The target was the Gp84-like domain-containing protein from Gladiatorvirus.

Target sequence: MYELIVRKNDGSLTGEATGSGRLVLTDHLEASAARFGFEVEWNEPGESGHIKRNGKFVGTWEITVKR

Starting antibody Fv, with heavy (H:) and light (L:) chains each numbered sequentially: VH: QVQLVQSGAEVKKPGSSVKVSCKASGGTLLLDEIGWVRQAPGQGLEWVGSVFETFDVPNYARKFQGRVTITADKSSNIAYMELTSLRFEDTAVYYCARKTVELKIDGGEIEYEEKIVWGQGTTVTVSS VL: QSALTQPPSASGSPGQSVTISCTGTYNDPGNFDRLSWYQQHAGKVPKLMIFEGSRSSSGVPDRFSGSKSGNTASLTVSGLQAEDEADYYCSSLDSEDLVEVFGGGTKLTVL

Predicted structure:
């Protein structure tokens, strides 16, 4: 199982989801962000990144393995 | 099932302020938004503003800019709407509503659906 | 976008089709992509019927459909039933400031 974690700029955890694959989780994040007017940026190799609104950083995301 | 429970009715004098709470119960997805919509007696729906609960990012209707503050406390799952300098025309039922994006599986195809859950409404009466 | 204009009322007999319009003040395809339709029965909270201009929410009958022609969005209710008597609101997200706007509402009467 994988977990996608969303954090605010101050580092506090504010959102999470679990899933069987990385793609399902990143697709869910991208769809949610698009609906609410956020932009998702990807770090290489594509397991973490930033979230922006109107050109400003509002948080980060990362995928971890959930036991 | 997500449920929204709002604070009780308020009677206020002109020039005062009101703060309505909206407590969500149930799970939170990656991103969600709490919106505030009001409805004056016999009138239509009017969007007041919202807060993107995940990042505490607010948006306000121009009509209310400067008089409204919308916040969220993720640790308690409570959102607030405060309206100041109350006028008689602010008399209305104030609703909170939570928007999320959820998976919709239809015929083996994965799609995403916008979902919305409404609070029961809070009547605010402004009278002298 | 300054306003969404809806007719104040609409009516039809059981089994007929009724279309409710929602007209913006400018042509912006993004506004249709973020346009929603809500149903509100008297004394009840609103219910989301259509999102993204034309996509039905889960549990909404197929006889409710959303469409667009020019700067006018339409909600069509086919096979009209007594329970469809309600107020209907369009709503869109302004593409510039991400502020939501409701139309004035349409009271649908089933004759």

Every structure and every judgment of binding below was predicted by computer, and none was measured.

The first step combined H:Thr100Ile and H:Glu102Pro in CDR-H3, and the variant ranked lower than the starting design. H:Thr100 had only grazed target Phe36, as H:Glu102 had target His28, and the changed antibody could not be placed with confidence. With so little direct contact at stake, the cost may have come from loop shape, which proline restricts, but the two changes were not tested separately.

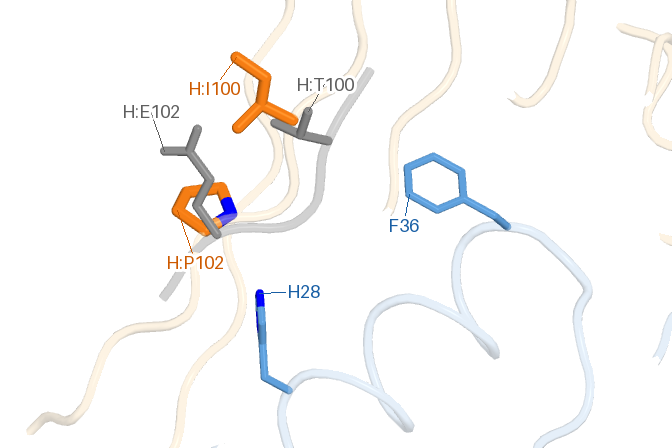
H:Thr100Ile and H:Glu102Pro near target His28 and Phe36, with old side chains in gray, new ones in orange and target residues in blue. Only one of the repeated predictions is pictured each time, with dashes for its possible hydrogen bonds; some don't hold up in repeat predictions, and the text doesn't count them.

H:Asp56Gln, in CDR-H2, scored below the starting design. Both side chains lay at the edge of contact with target Lys8, while elsewhere H:Glu114 gained packing against target Arg35. Removing a negative charge near the lysine plausibly gave up an attraction that does not require close contact.

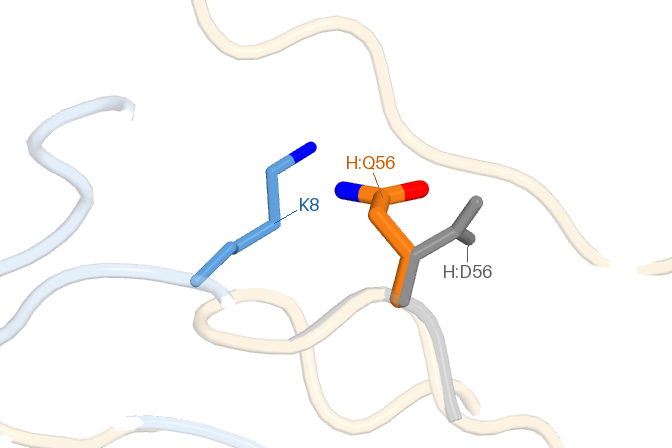
H:Asp56Gln beside target Lys8.

With H:Val101Leu in CDR-H3, the antibody came out ahead in the prediction and became the working design. Valine had packed against target Ala31, Ser32, Arg35 and Phe36; leucine kept only the Ala31 contact and the backbone hydrogen bond to His28. H:Tyr112 gained a hydrogen bond to target Asp27, but H:Lys74 lost one to the Thr14 backbone, and H:Lys99 came near the like-charged Arg35. These contacts did not clearly explain the gain.

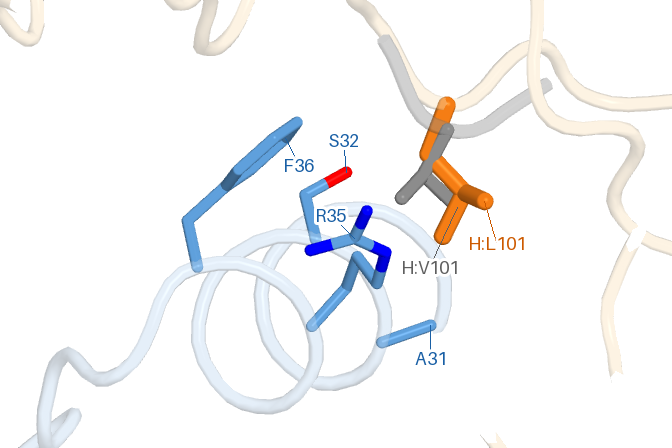
H:Val101Leu with target Ala31, Ser32, Arg35 and Phe36.

The next step introduced H:Thr54Val, H:Tyr112Asn and H:Glu114Pro, and it ranked far lower than the working design. H:Thr54 had packed against target Thr14 and bonded to it through the backbone. H:Tyr112 had lain along target Asp27, His28 and Ala31, and H:Glu114 had formed a salt bridge with Arg35. No reliable complex emerged for the variant. Proline could not have kept the salt bridge, although any of the changes might have contributed.

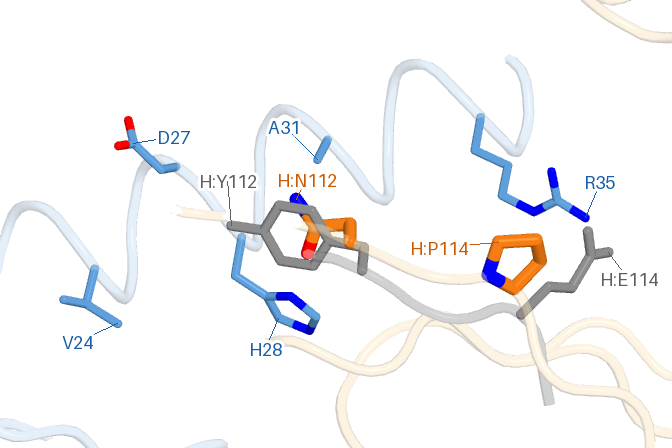
H:Tyr112Asn and H:Glu114Pro with target Val24, Asp27, His28, Ala31 and Arg35.

H:Phe55Arg together with H:Tyr112Phe made the antibody much less likely to bind, by the model. H:Phe55 had occupied a hydrophobic patch formed by target Val6, Phe38, Ile51 and Val58, where a charged arginine would probably be costly to bury. Phenylalanine at H:112 also lacked the hydroxyl that let tyrosine form side-chain hydrogen bonds. The variant's position on the target was uncertain, and the two effects could not be separated.

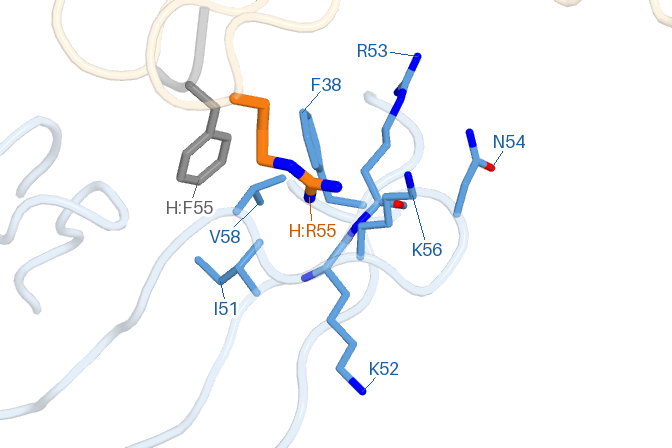
H:Phe55Arg, laid onto the earlier design's pose, near target Phe38, Ile51, Arg53 and Val58.

A step spanning both chains, H:Tyr112Asp with L:Arg34Tyr and L:Leu93Phe, scored above the working design, and all three changes were carried forward. H:Asp112 hydrogen-bonded to and packed against target His28, giving up the tyrosine's contacts with Asp27 and Ala31. In CDR-L1, L:Arg34 had held a positive charge near target Arg35, whereas tyrosine packed against Ala34 and Arg35. In CDR-L3, L:Leu93 had scarcely reached Arg35, whereas phenylalanine covered target Arg35, Phe36 and Gly37. L:Glu100 also gained a salt bridge to Arg35, and H:Leu30 and H:Leu103 reached target Val6 and Val24 respectively, although H:Leu101 lost its backbone hydrogen bond. Relieved repulsion and added aromatic packing were plausible causes, but no single change could be credited.

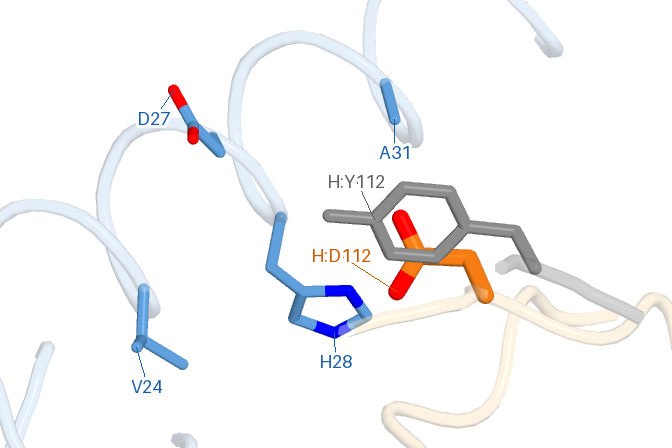
H:Tyr112Asp with target Val24, Asp27, His28 and Ala31.

Pairing H:Leu31Tyr with L:Glu100Trp put the variant far behind in the prediction. H:Leu31, in CDR-H1, had rested against target Ser32 and Phe36, and L:Glu100, in CDR-L3, had paired with target Arg35. The model found no dependable arrangement for the variant. Both replacements were bulkier and one removed a charge, so crowding or the lost salt bridge may have been responsible.

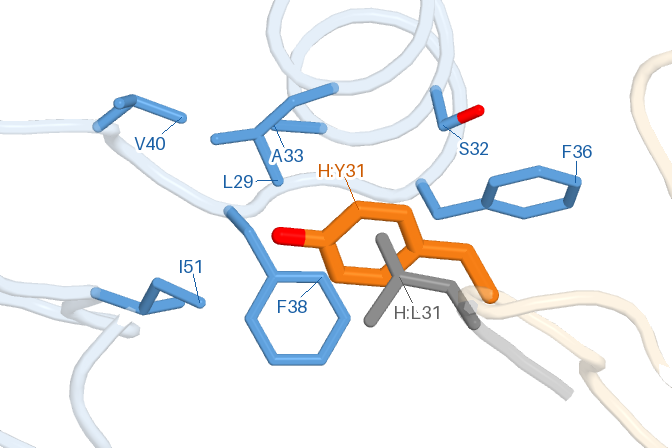
H:Leu31Tyr among target Leu29, Ser32, Ala33, Phe36 and Phe38.

H:Leu101Tyr, H:Leu103Arg and the reversion L:Phe93Leu were together expected to hurt greatly. H:Tyr101 kept the leucine's contacts with target Ala31, Ser32 and Arg35 and added Phe36. H:Arg103 stayed against target His28 but traded Val24 for a hydrogen bond to the Thr18 backbone, and H:Asp112 lost its packing on His28. L:Leu93 only brushed target Arg35. The lost packing at H:103 and L:93 may have outweighed the new contacts.

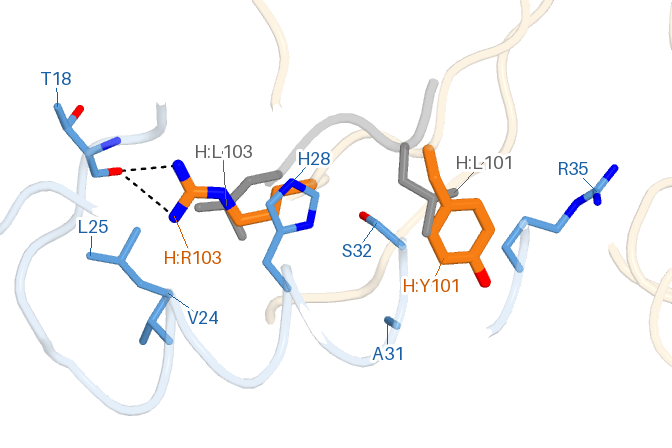
H:Leu101Tyr and H:Leu103Arg with target Thr18, Val24, His28, Ala31, Ser32 and Arg35.

On its own, H:Leu103Arg ranked lower than the working design. The arginine hydrogen-bonded to the backbone of target Val24 and lay against Asp27 and His28, but the nonpolar contact with Val24 disappeared, and H:Asp112 again lost its packing on His28. This part of the target helix appeared to prefer a hydrophobic partner. The larger drop in the preceding step suggested that the other changes there had added a cost.

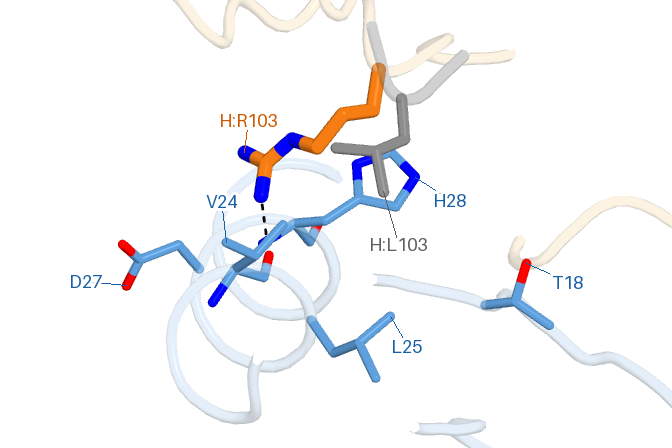
H:Leu103Arg with target Thr18, Val24, Leu25, Asp27 and His28.

The conservative changes H:Asp112Glu and L:Leu98Ile scored below the working design. Glutamate preserved the interactions with target His28 and added Ala31, while isoleucine met target Gly37 and Arg53 just as leucine had. Elsewhere, H:Leu30 exchanged target Val6 for Ala17, H:Leu31 lost Phe36 and H:Leu101 lost Ser32. The penalty may have lain in those indirect losses, since the changed residues' own contacts did not account for it.

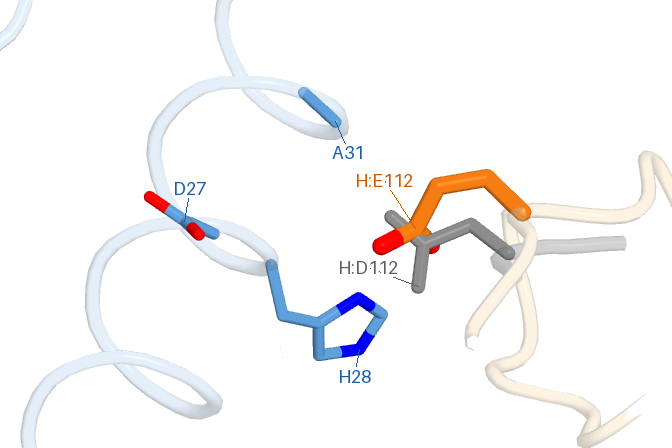
H:Asp112Glu with target Asp27, His28 and Ala31.

H:Pro58Thr and L:Leu98Tyr made the antibody more likely to bind, by the model, and both entered the working design. Neither residue at H:58 held a consistent contact with the target. L:Tyr98 retained target Gly37 and Arg53 and extended to Asn54, adding both packing and a hydrogen bond. H:Glu53 gained a salt bridge to target Lys8, H:Val57 moved from Arg53 to Phe38, and H:Leu30 picked up Glu16; H:Leu101 lost Ser32 and L:Phe93 lost Arg35. Tyrosine seemed suited to this polar target loop, but replacing the proline may also have helped CDR-H2 settle.

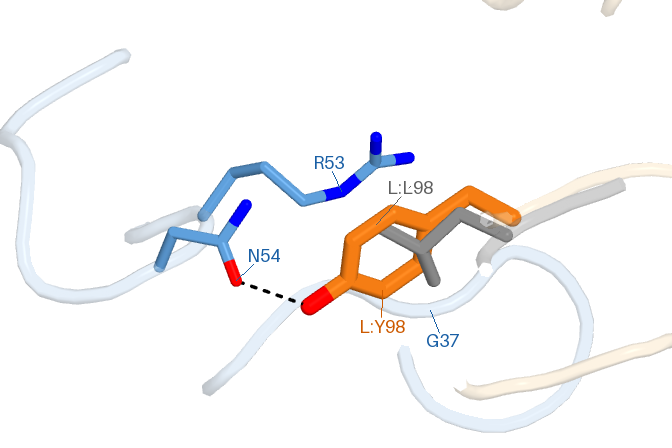
L:Leu98Tyr with target Gly37, Arg53 and Asn54.

A variant carrying H:Val57Ala and H:Glu102Thr came out behind in the prediction. H:Val57 had touched target Phe38 and Val58, whereas alanine touched Phe36 and Phe38, and threonine lost the glutamate's marginal contact with His28. The antibody shifted on the target, with H:Thr28 leaving Gly15 and Glu16 and H:Leu30 leaving Val6, although other contacts formed. The larger valine may have helped to hold the earlier orientation.

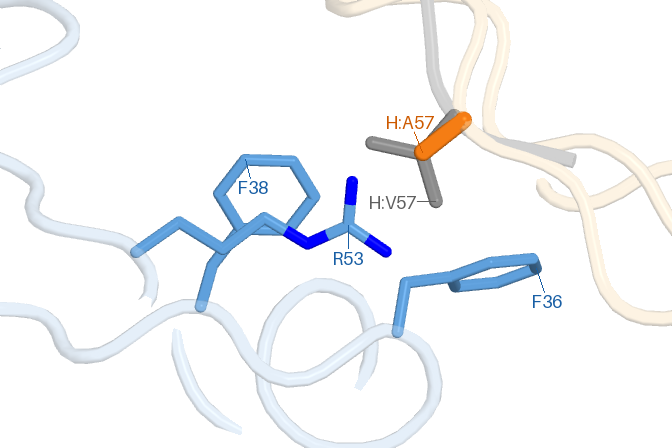
H:Val57Ala, with the old binder laid onto the new pose, near target Phe36, Phe38 and Arg53.

In CDR-H1, H:Leu30Ile and H:Glu33Thr were jointly expected to hurt. Isoleucine kept target Val6 and Glu16 but exchanged the helix residues His28 and Leu29 for Leu4 and Ala17. The shorter threonine hardly reached target Phe36, against which glutamate had packed. H:Leu31 gained target Ala33, but the H:Thr28 contacts and the H:Glu53 salt bridge were lost. Reduced coverage of Phe36 was one possible cause.

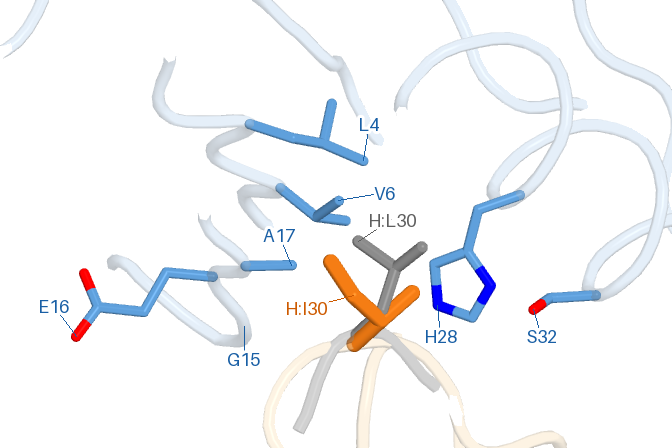
H:Leu30Ile with target Leu4, Val6, Glu16, Ala17 and His28.

The single change H:Glu114Gly in CDR-H3 scored far below the working design. Glutamate had both packed against target Arg35 and formed a salt bridge with it, and the glycine variant had no trustworthy placement. This pointed to an important charge pair, although glycine may also have loosened the loop.

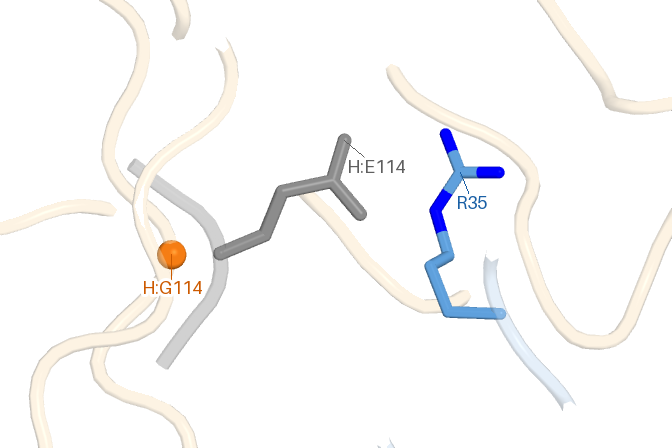
H:Glu114Gly, laid onto the earlier design's pose, beside target Arg35.

H:Leu30Ile with H:Thr54Leu ranked about level with the working design and was not retained. Here isoleucine kept all the leucine's partners and added target Leu4. H:Leu54 lost the backbone hydrogen bond to target Thr14 but packed against Val6, Leu13 and Thr14, and H:Leu31 gained Phe38. The extra nonpolar contact may have offset the missing bond and the loss of the H:Thr28 contacts and H:Glu53 salt bridge.

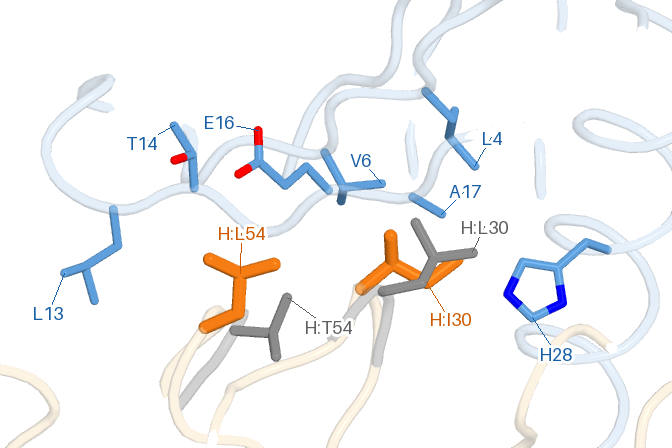
H:Leu30Ile and H:Thr54Leu with target Leu4, Val6, Leu13, Thr14, Glu16 and His28.

L:Glu100Trp alone left the antibody far less likely to bind, by the model. Tryptophan made only glancing contact with target Arg35, in place of a salt bridge, and H:Glu53 lost its pairing with target Lys8. L:Glu52 formed a new salt bridge to Arg35 and H:Lys99 no longer sat close to that arginine, but these shifts evidently did not compensate. An acid at L:100 itself seemed to matter, or else tryptophan was too bulky.

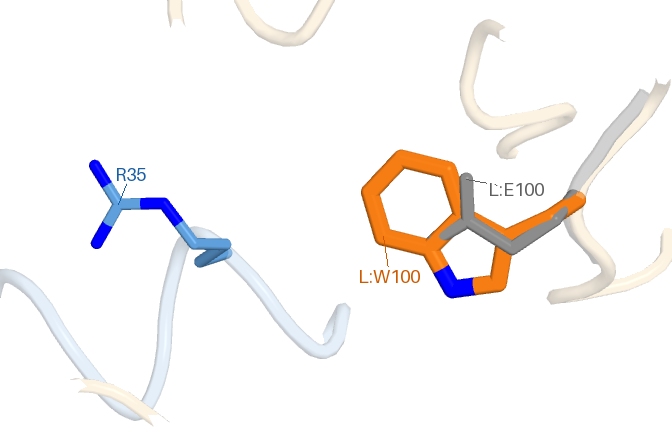
L:Glu100Trp beside target Arg35.

Combining H:Leu30Ile, H:Val57Asp and H:Leu103Arg gave a variant that ranked lower. Isoleucine gained target Leu4 and lost His28. Aspartate kept target Phe38 and replaced the Val58 contact with a salt bridge to Arg53, while arginine left Val24 to bond with the Thr18 backbone. The H:Thr28 contacts and the H:Glu53 salt bridge were lost as well. Placing charges against nonpolar surfaces probably contributed, consistent with the earlier result for H:Leu103Arg alone.

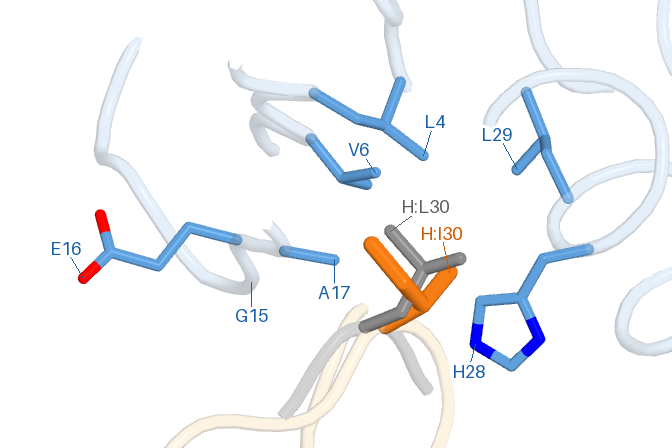
H:Leu30Ile with target Leu4, Val6, Glu16, His28 and Leu29.

H:Thr28Lys, in CDR-H1, scored about the same as the working design, which stayed unchanged. Threonine had rested on target Gly15 and Glu16; lysine kept Glu16 and swapped Gly15 for a hydrogen bond to Thr14. The exchange appeared to be an even one.

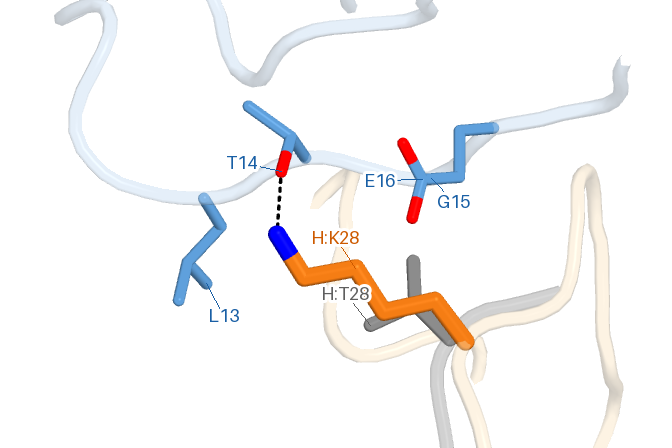
H:Thr28Lys with target Leu13, Thr14, Gly15 and Glu16.

The best design overall carried H:Pro58Thr, H:Val101Leu, H:Tyr112Asp, L:Arg34Tyr, L:Leu93Phe and L:Leu98Tyr. It ranked far higher than the starting antibody, and its interface was predicted with confidence.

Final sequence: VH: QVQLVQSGAEVKKPGSSVKVSCKASGGTLLLDEIGWVRQAPGQGLEWVGSVFETFDVTNYARKFQGRVTITADKSSNIAYMELTSLRFEDTAVYYCARKTLELKIDGGEIEDEEKIVWGQGTTVTVSS VL: QSALTQPPSASGSPGQSVTISCTGTYNDPGNFDYLSWYQQHAGKVPKLMIFEGSRSSSGVPDRFSGSKSGNTASLTVSGLQAEDEADYYCSSFDSEDYVEVFGGGTKLTVL

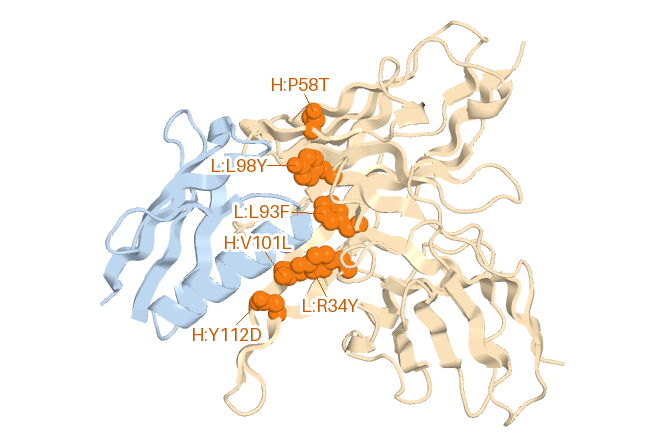
The whole final complex, with the target in pale blue, the binder in pale orange and side chains that differ from the start as orange spheres.

Taken together, the predictions favored a binder that surrounded target Arg35 with acidic and aromatic side chains. The evidence was clearest for H:Glu114 and L:Glu100, where single replacements were each very costly. L:Tyr34 and L:Phe93 covered the target from Ala34 to Gly37, and the short acid H:Asp112 bonded to His28, although these three were favored only as a set. Likewise, L:Tyr98, whose ring and hydroxyl suited the loop at target Arg53 and Asn54, was favored together with H:Thr58.

Elsewhere, the preferred contacts were largely nonpolar. Leucine outranked valine at H:101, beside target Ala31, and outranked arginine at H:103, beside Val24. H:Phe52, H:Phe55 and H:Val57 covered the hydrophobic surface around target Phe38, with H:Leu30 and H:Leu31 on the adjoining strand and helix. There was some latitude at H:28, and for isoleucine at H:30 paired with leucine at H:54. The predictions argued against removing the acids near target Arg35 or H:Asp56 near Lys8, and against putting charge on the hydrophobic contacts. Less certainly, because these were tried only in combinations, they also disfavored prolines in CDR-H3 and smaller side chains at H:33, H:57 and L:93.